User: The target is a CopG family transcriptional regulator from Campylobacterales.

Target sequence: MKKTLFLTLVAATLSYAQMAKEMTVYKTPYCGCCGEWVKAMKKEGFKINTIVKNDINDIKQQNGITAGTSSCHTALIDGYVIEGHVDYSAIKRLLTDKPKDVKGLTVPGMVVGSPGMEMGNKKDPYNILAIKKDGTTEIYEKH

Starting minibinder: MEYFKKLSYEEAKKLFKEFFEKMGNDNYFKYVSYYWDYYKYEKYGKGDKEEYEEGKEEMDKFYEEFEEEVKELQ

Computed backbone of the complex, before any changes:
């Protein structure tokens, strides 16, 4: 009896290489710190698709960003919004936990010492806020 | 840029926040970004030279247009 078993199961395991995390980042052309944040996220392993627009307010509004939660750039990953200079470790935890009541994370404003906004050893304190699907916010991490 | 080079980053952010709140428009992040590109390059030699030059030019245009309004905030 011939054993003509094809090793087709081995070929299926090679498809897992296509599971790289992809982030879409909306920024304006005049935002250098946005570019530095993108570089930092690429270094940590995200595949980044950058979309440059003169006005990104429509993207912010579509993703529940308001004046109090707004920053210089808006990123989308796995159905979450990431607003501004959010730390990689917080994004990683968000994507691991996959909380169903959270729409995204924000670091409001442009804070010295946040990722992409380094200025020597100076680091101002900031909170990473979770933006809830009901429109409220809560502290996600203190930095 | 003679006016803006005297400001710290926090002073510049405060100025732009007060200015754009008074003017009722959403250009705050635009001008803070221009100032940041100027400031980090000028003070630390970091960042992109073209972004620095654009930031400097836009800050000069802003002051030329709004000098009186800026001085009223001081």
């Amino acid at each position: 009896m011939k054993k003509t078993l094809f090793l087709t199961l081995v070929a299926a395991t090679l498809s897992y290489a296509q599971m790289a995390k992809e982030m879409t980042v909306y920024k304006t052309p005049y935002c250098g710190c946005c570019g530095e944040w993108v570089k930092a996220m690429k270094k940590e392993g995200f595949k980044i698709n950058t979309i440059v627009k003169n006005d990104i307010n429509d993207i912010k509004q579509q993703n529940g960003i308001t004046a109090g939660t707004s920053s210089c750039h808006t990123a989308l990953i796995d159905g979450y919004v990431i607003e501004g200079h959010v730390d990689y470790s917080a994004i990683k935890r968000l994507l691991t936990d996959k909380p169903k009541d959270v729409k995204g994370l924000t670091v409001p404003g442009m804070v010295v010492g946040s990722p992409g906004m380094e200025m020597g050893n100076k680091k101002d304190p900031y909170n990473i806020l979770a933006i809830k699907k009901d429109g409220t916010t809560e502290i996600y991490e203190k930095h | 840029m003679e006016y803006f080079k005297k400001l710290s980053y926090e002073e510049a952010k405060k100025l732009f926040k007060e200015f754009f709140e008074k003017m009722g428009n959403d250009n705050y992040f635009k001008y803070v970004s221009y100032y940041w590109d100027y400031y980090k390059y000028e003070k630390y030699g970091k960042g992109d030279k073209e972004e620095y030059e654009e930031g400097k030019e836009e800050m000069d245009k802003f002051y030329e247009e709004f000098e009186e309004e800026v001085k009223e905030l001081q």

Advisor: All structures and effects here are computed predictions, not measurements.

User: What do Tyr9Leu and Lys30Tyr do in the binder? Tyr9 hydrogen-bonds to the target's Met110 backbone and touches its Val112; Lys30 lies against target Tyr30.

Advisor: Together they are predicted to diminish binding, so the parent sequence stays. Leu9 loses the bond and only grazes Val112, a loss apparently not offset by the new tyrosine reaching target Thr28 and the Ile56 backbone.

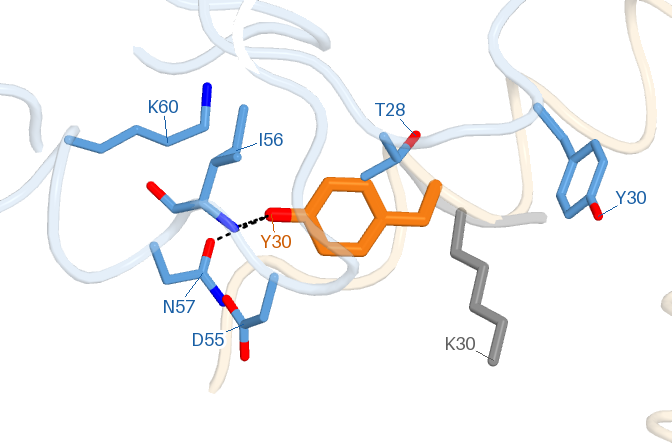
Lys30Tyr near target Thr28, Tyr30 and Ile56, with the old side chain gray, the new one orange and target residues blue. These views use one predicted model apiece and draw its polar contacts as dashes; only those that persist from model to model count as bonds in the text.

User: And Phe29Tyr with Tyr44Arg? Phe29 nestles among target Ser70, Ser71, Cys72, Gly109 and Met110, while Tyr44 touches target Met119.

Advisor: Predicted affinity is lower. Both keep their contacts, and Tyr29 adds hydrogen bonds to the Ser70 and Gly109 backbones, so the contacts don't explain the decline.

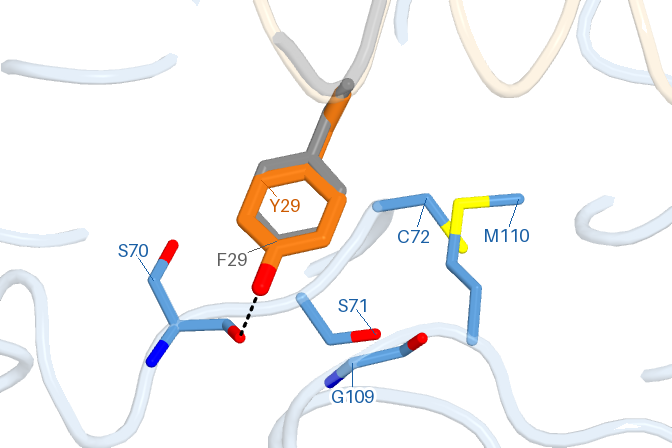
Phe29Tyr among target Ser70, Cys72, Gly109 and Met110.

User: What about Lys13Arg and Asp26Arg? Lys13 hydrogen-bonds to the target's Met110 backbone, and Asp26, in a loop, to target Asn57.

Advisor: The modelled interaction gets weaker. Neither arginine keeps its bond, and either substitution could be responsible.

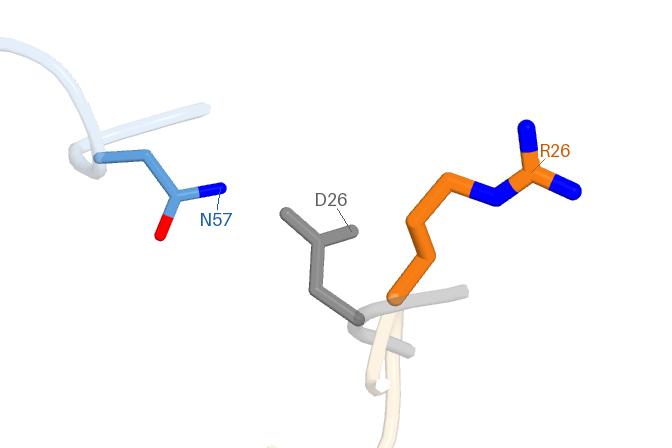
Asp26Arg near target Asn57.

User: Next come Val32Trp and Ser33Met in helix 3, where the original residues touch target Met110 and Cys31, respectively.

Advisor: They are predicted to destabilize the complex severely. No reliable binding arrangement emerges, so crowding by the larger side chains is only a guess.

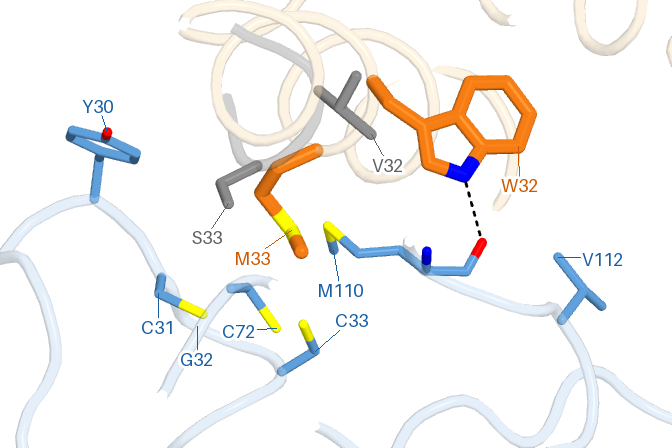
Val32Trp and Ser33Met near target Cys31 and Met110.

User: How does Asp37Asn fare? Asp37 hydrogen-bonds to the target's Gly32 backbone.

Advisor: It is predicted to boost binding and enters the parent sequence. Asn37 bonds to the backbones of both target Tyr30 and Gly32, probably because an amide can donate hydrogen bonds as well as accept them.

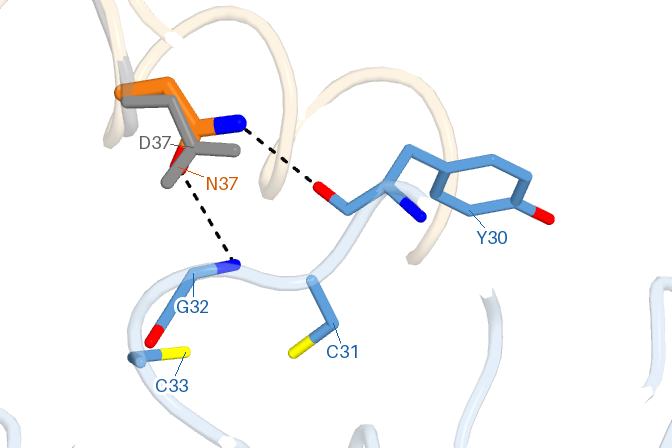
Asp37Asn beside target Tyr30 and Gly32.

User: And Lys40Arg? Lys40 only brushes target Glu36 and Met119.

Advisor: Predicted affinity is essentially unchanged, so Lys40 stays. Arg40 forms a salt bridge with Glu36, which may gain little over interacting with water.

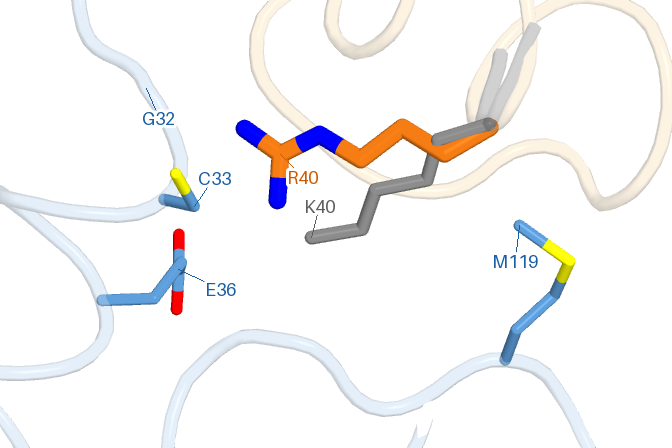
Lys40Arg near target Glu36 and Met119.

User: This step combines Lys13Leu, Tyr44Val and Glu51Asn. The old residues bond to target Met110, touch Met119 and skim Gly32, respectively.

Advisor: The modelled interaction holds about level, and the parent sequence stands. Val44 still meets Met119, and Asn51 still skims Gly32. Leu13 loses the bond, but binder Glu10 gains a salt bridge to target Lys122, possibly compensating.

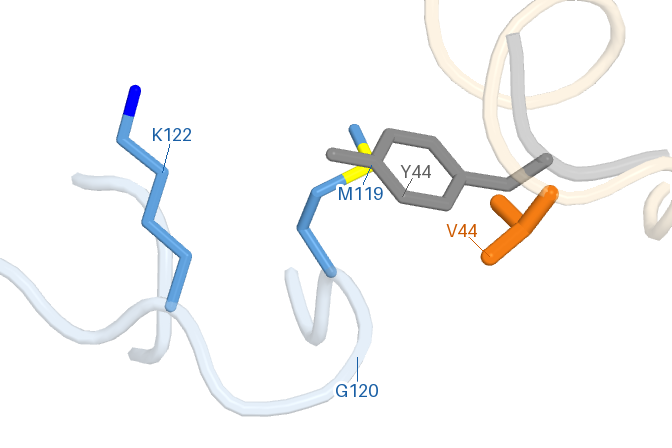
Tyr44Val near target Met119 and Lys122.

User: What does Lys13Arg do alone, replacing the lysine bonded to target Met110?

Advisor: It is predicted to diminish binding. Arg13 makes only glancing contact with Met110, though the lost bond may not be the cause, since the leucine variant also lacks it.

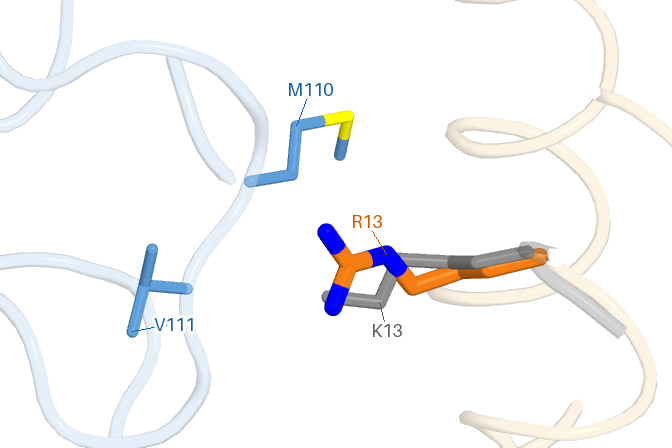
Lys13Arg near target Met110 and Val111.

User: What about Tyr9Phe with Tyr44Glu? Tyr9 bonds to target Met110 and touches Val112 and Met117; Tyr44 rests against target Met119.

Advisor: The pair is predicted to stabilize the complex, and both are carried forward. Phe9 keeps the two hydrophobic contacts without the bond. Glu44 retains Met119 and hydrogen-bonds to the target's Gly120 backbone. Binder Lys40 and Lys43 also settle against Met119, with Lys40 bonding to the target's Glu118 backbone. A closer grip on this loop may explain the gain.

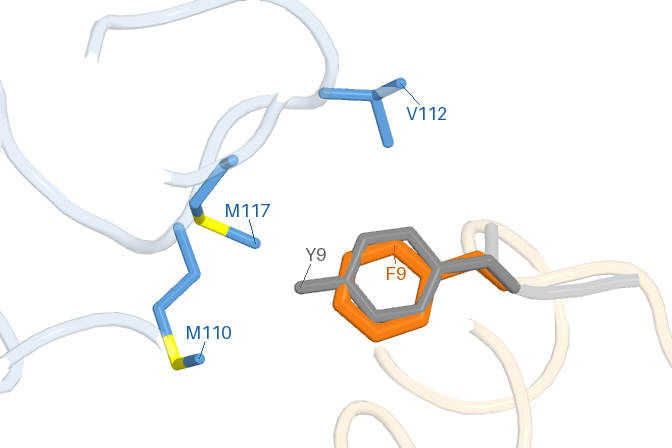
Tyr9Phe beside target Met110, Val112 and Met117.

User: And Lys13Arg in this parent sequence, where Lys13 still bonds to target Met110?

Advisor: Predicted affinity is again lower. This time Arg13 keeps the bond and lies against Met110, so the contacts leave the penalty unexplained.

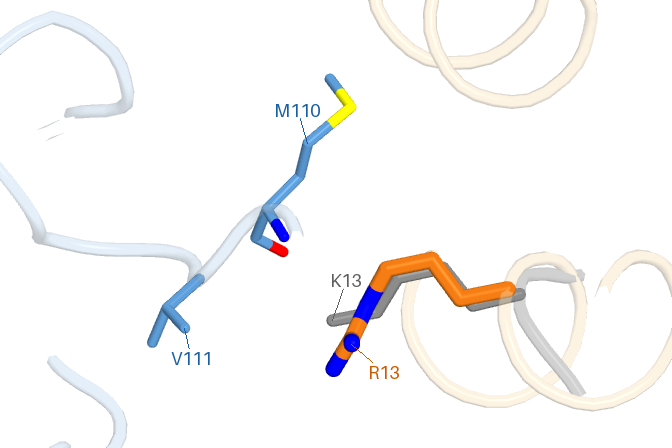
Lys13Arg beside target Met110 and Val111.

User: Next are Ser33His and Glu44Leu. Ser33 now touches target Tyr30, while Glu44 engages target Met119 and Gly120.

Advisor: The modelled interaction gets much weaker. His33 presses against target Tyr30, Cys31, Cys33, Cys72 and Met110, but binder Asn37 loses both backbone bonds and Trp36 leaves target Cys33. The ring may wedge the surfaces apart, although Leu44 also gives up the Gly120 bond.

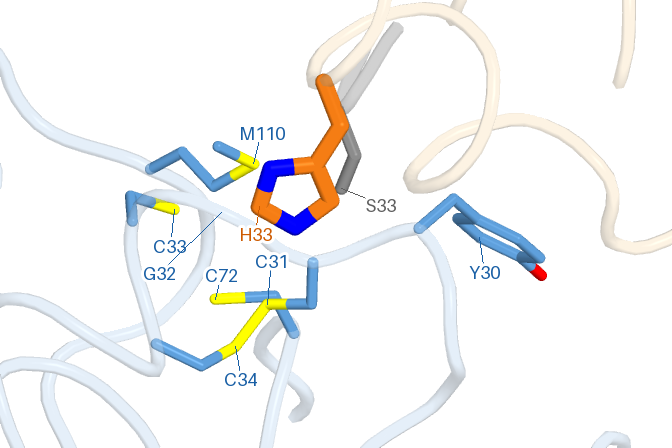
Ser33His among target Tyr30, Cys31, Cys33 and Cys72.

User: What about Glu50Lys in helix 4? Glu50 has no consistent target contact.

Advisor: Predicted binding hardly changes, and Glu50 stays. Lys50 makes no lasting contact either, probably why the charge reversal matters so little.

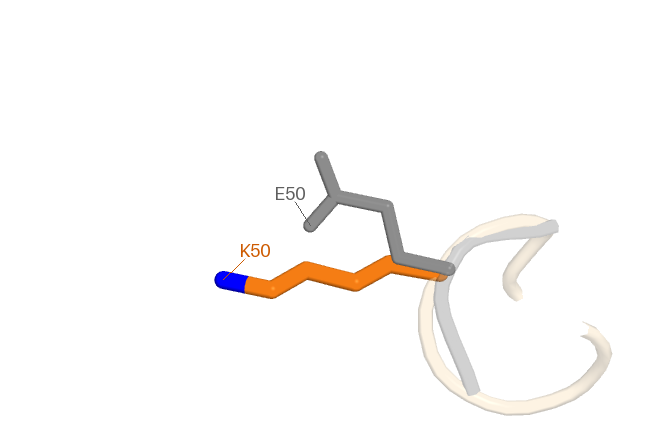
Glu50Lys, with no target residue close enough to show.

User: And Phe9Trp, replacing the ring against target Val112 and Met117?

Advisor: It is predicted to destabilize the complex. Trp9 additionally reaches target Met110 and Met119, but binder Lys40, Lys43 and Glu44 all lose contact with Met119. The larger ring may displace that methionine.

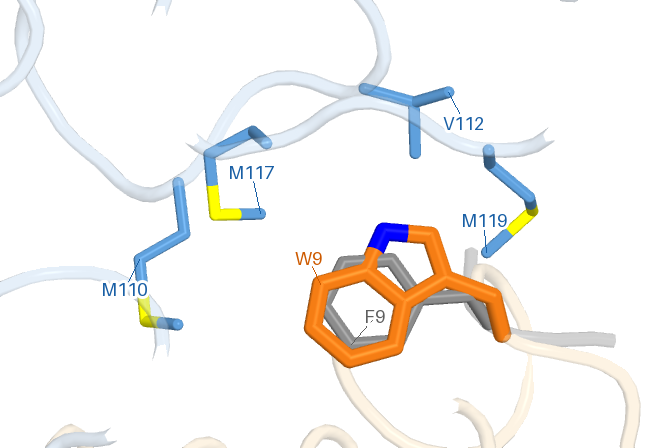
Phe9Trp among target Met110, Val112, Met117 and Met119.

User: How do Asp26Lys, Asn37Arg and Glu51Asp fare? Asp26 bonds to target Asn57, Asn37 bonds to target Tyr30 and Gly32, and Glu51 grazes Gly32.

Advisor: Predicted affinity is far lower. Lys26 loses its bond, Asp51 falls out of contact, and Arg37 bonds to the target's Pro29 and Tyr30 backbones instead. Binder residues 40, 43 and 44 release Met119, suggesting that helix 3 shifts.

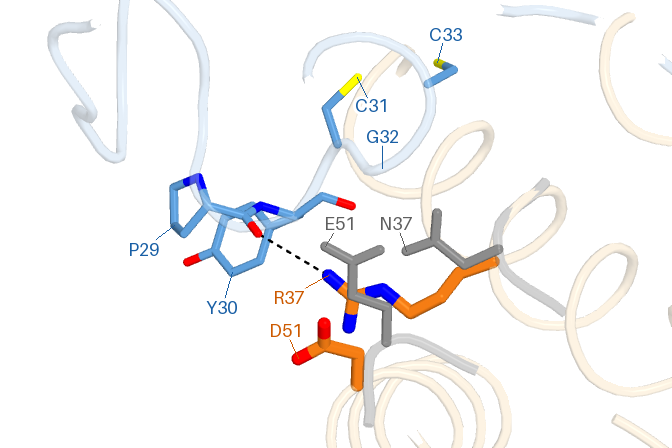
Asn37Arg and Glu51Asp near target Pro29, Tyr30 and Gly32.

User: What about Tyr3Asp, Lys40Arg and Glu51Leu? Tyr3 has no regular target contact, Lys40 engages target Glu118 and Met119, and Glu51 skims target Gly32.

Advisor: The modelled interaction gets stronger, and all three join the parent sequence. Leu51 gives target Tyr30 a hydrophobic partner, while Arg40 keeps the lysine's contacts and also lies along Glu118. Asp3 stays clear, and binder Lys43 leaves Met119. The added packing plausibly helps, but no substitution can be credited alone.

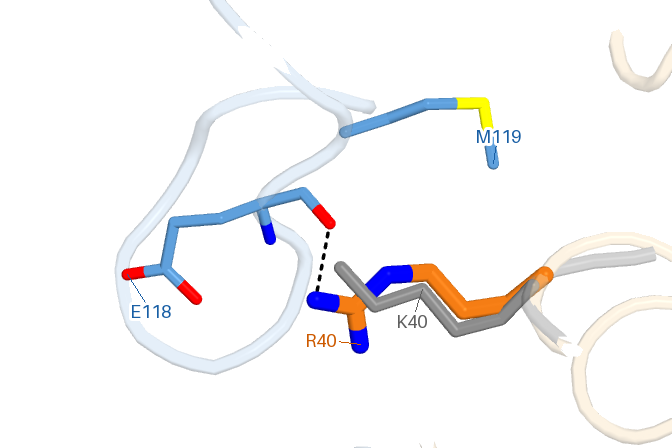
Lys40Arg beside target Glu118 and Met119.

User: And Trp36Phe with Leu51Asn? Trp36 touches target Cys33, Met117 and Met119; Leu51 touches target Tyr30.

Advisor: They are predicted to diminish binding. Phe36 keeps the same partners with a smaller ring, and Asn51 leaves Tyr30. Reduced hydrophobic burial may outweigh a new bond from binder Arg40 to the target's Gly116 backbone.

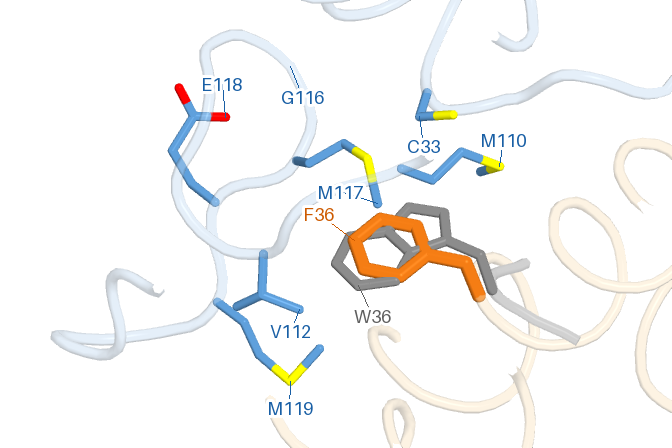
Trp36Phe among target Cys33, Met117 and Met119.

User: Next come Phe9Leu, Lys30Phe and Glu54Tyr. Phe9 meets target Val112 and Met117, while Lys30 lies against target Tyr30 and Glu54 brushes it.

Advisor: Predicted affinity is sharply lower. Leu9 trades Met117 for Met119, Phe30 turns to target Thr28, and Tyr54 meets Tyr30. Binder Trp36 loses Met119 and Arg40 its Glu118 bond, so a loosened hold on that loop may contribute.

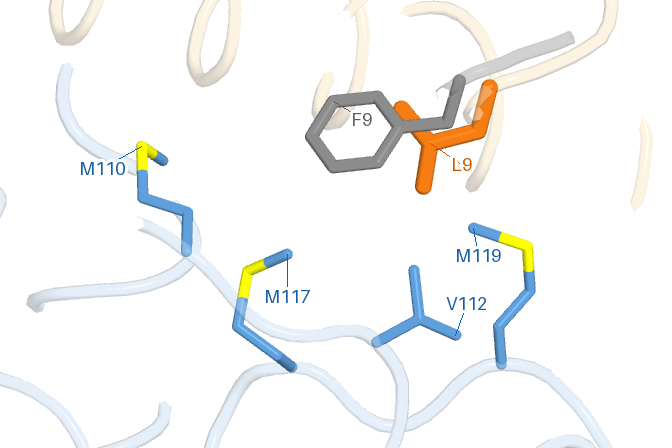
Phe9Leu near target Val112, Met117 and Met119.

User: What about Phe9Met, Phe29Gly and Tyr34Leu? Phe9 touches target Val112 and Met117, Phe29 sits between the target's Ser70 and Met110 loops, and Tyr34 meets target Tyr30.

Advisor: These are predicted to destabilize the complex greatly. Leu34 retains Tyr30, but Met9 keeps only Val112, and Gly29 scarcely reaches Met110. Removing the ring at 29 probably leaves a cavity, and glycine may also loosen the helix.

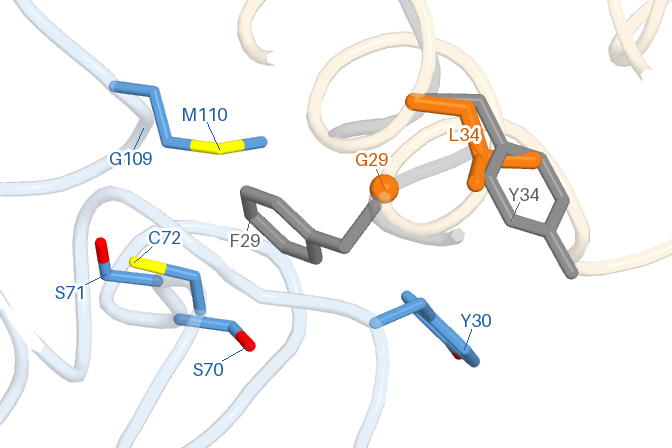
Phe29Gly and Tyr34Leu near target Tyr30, Ser70 and Met110.

User: Which design is best overall, and what does this target want?

Advisor: The best carries Tyr3Asp, Tyr9Phe, Asp37Asn, Lys40Arg, Tyr44Glu and Glu51Leu, with a confidently modelled interface and far higher predicted affinity than the start.

Final sequence: MEDFKKLSFEEAKKLFKEFFEKMGNDNYFKYVSYYWNYYRYEKEGKGDKELYEEGKEEMDKFYEEFEEEVKELQ

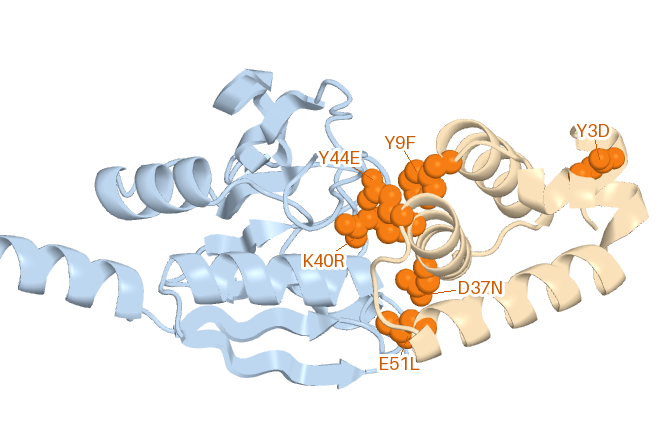
The final complex, with the target pale blue, the binder pale orange and substituted side chains as orange spheres.

The predictions favor aromatic binder residues against the target's methionine-rich loops: Phe9 at Val112 and Met117, Phe29 between Ser70 and Met110, and Trp36 at Met117 and Met119. Binder Tyr34 and Leu51 supply hydrophobic contact with target Tyr30.

Preferred polar residues mostly bond to the target's backbone: an amide at binder position 37 for Tyr30 and Gly32, Arg40 for Glu118, and Glu44 for Gly120. Asp26 pairs with target Asn57. Of these preferences, only Asn37 and phenylalanine over tryptophan at 9 rest on single substitutions.

In the binder, the predictions disfavor arginine at 13 and tryptophan at 9. Combined substitutions also argue, less firmly, against bulk at 32 and 33, positive charge at 26, and replacing Phe29 or Lys30. Extra contacts tend not to pay when they disturb the hold on the target's Tyr30–Gly32 backbone or Met119.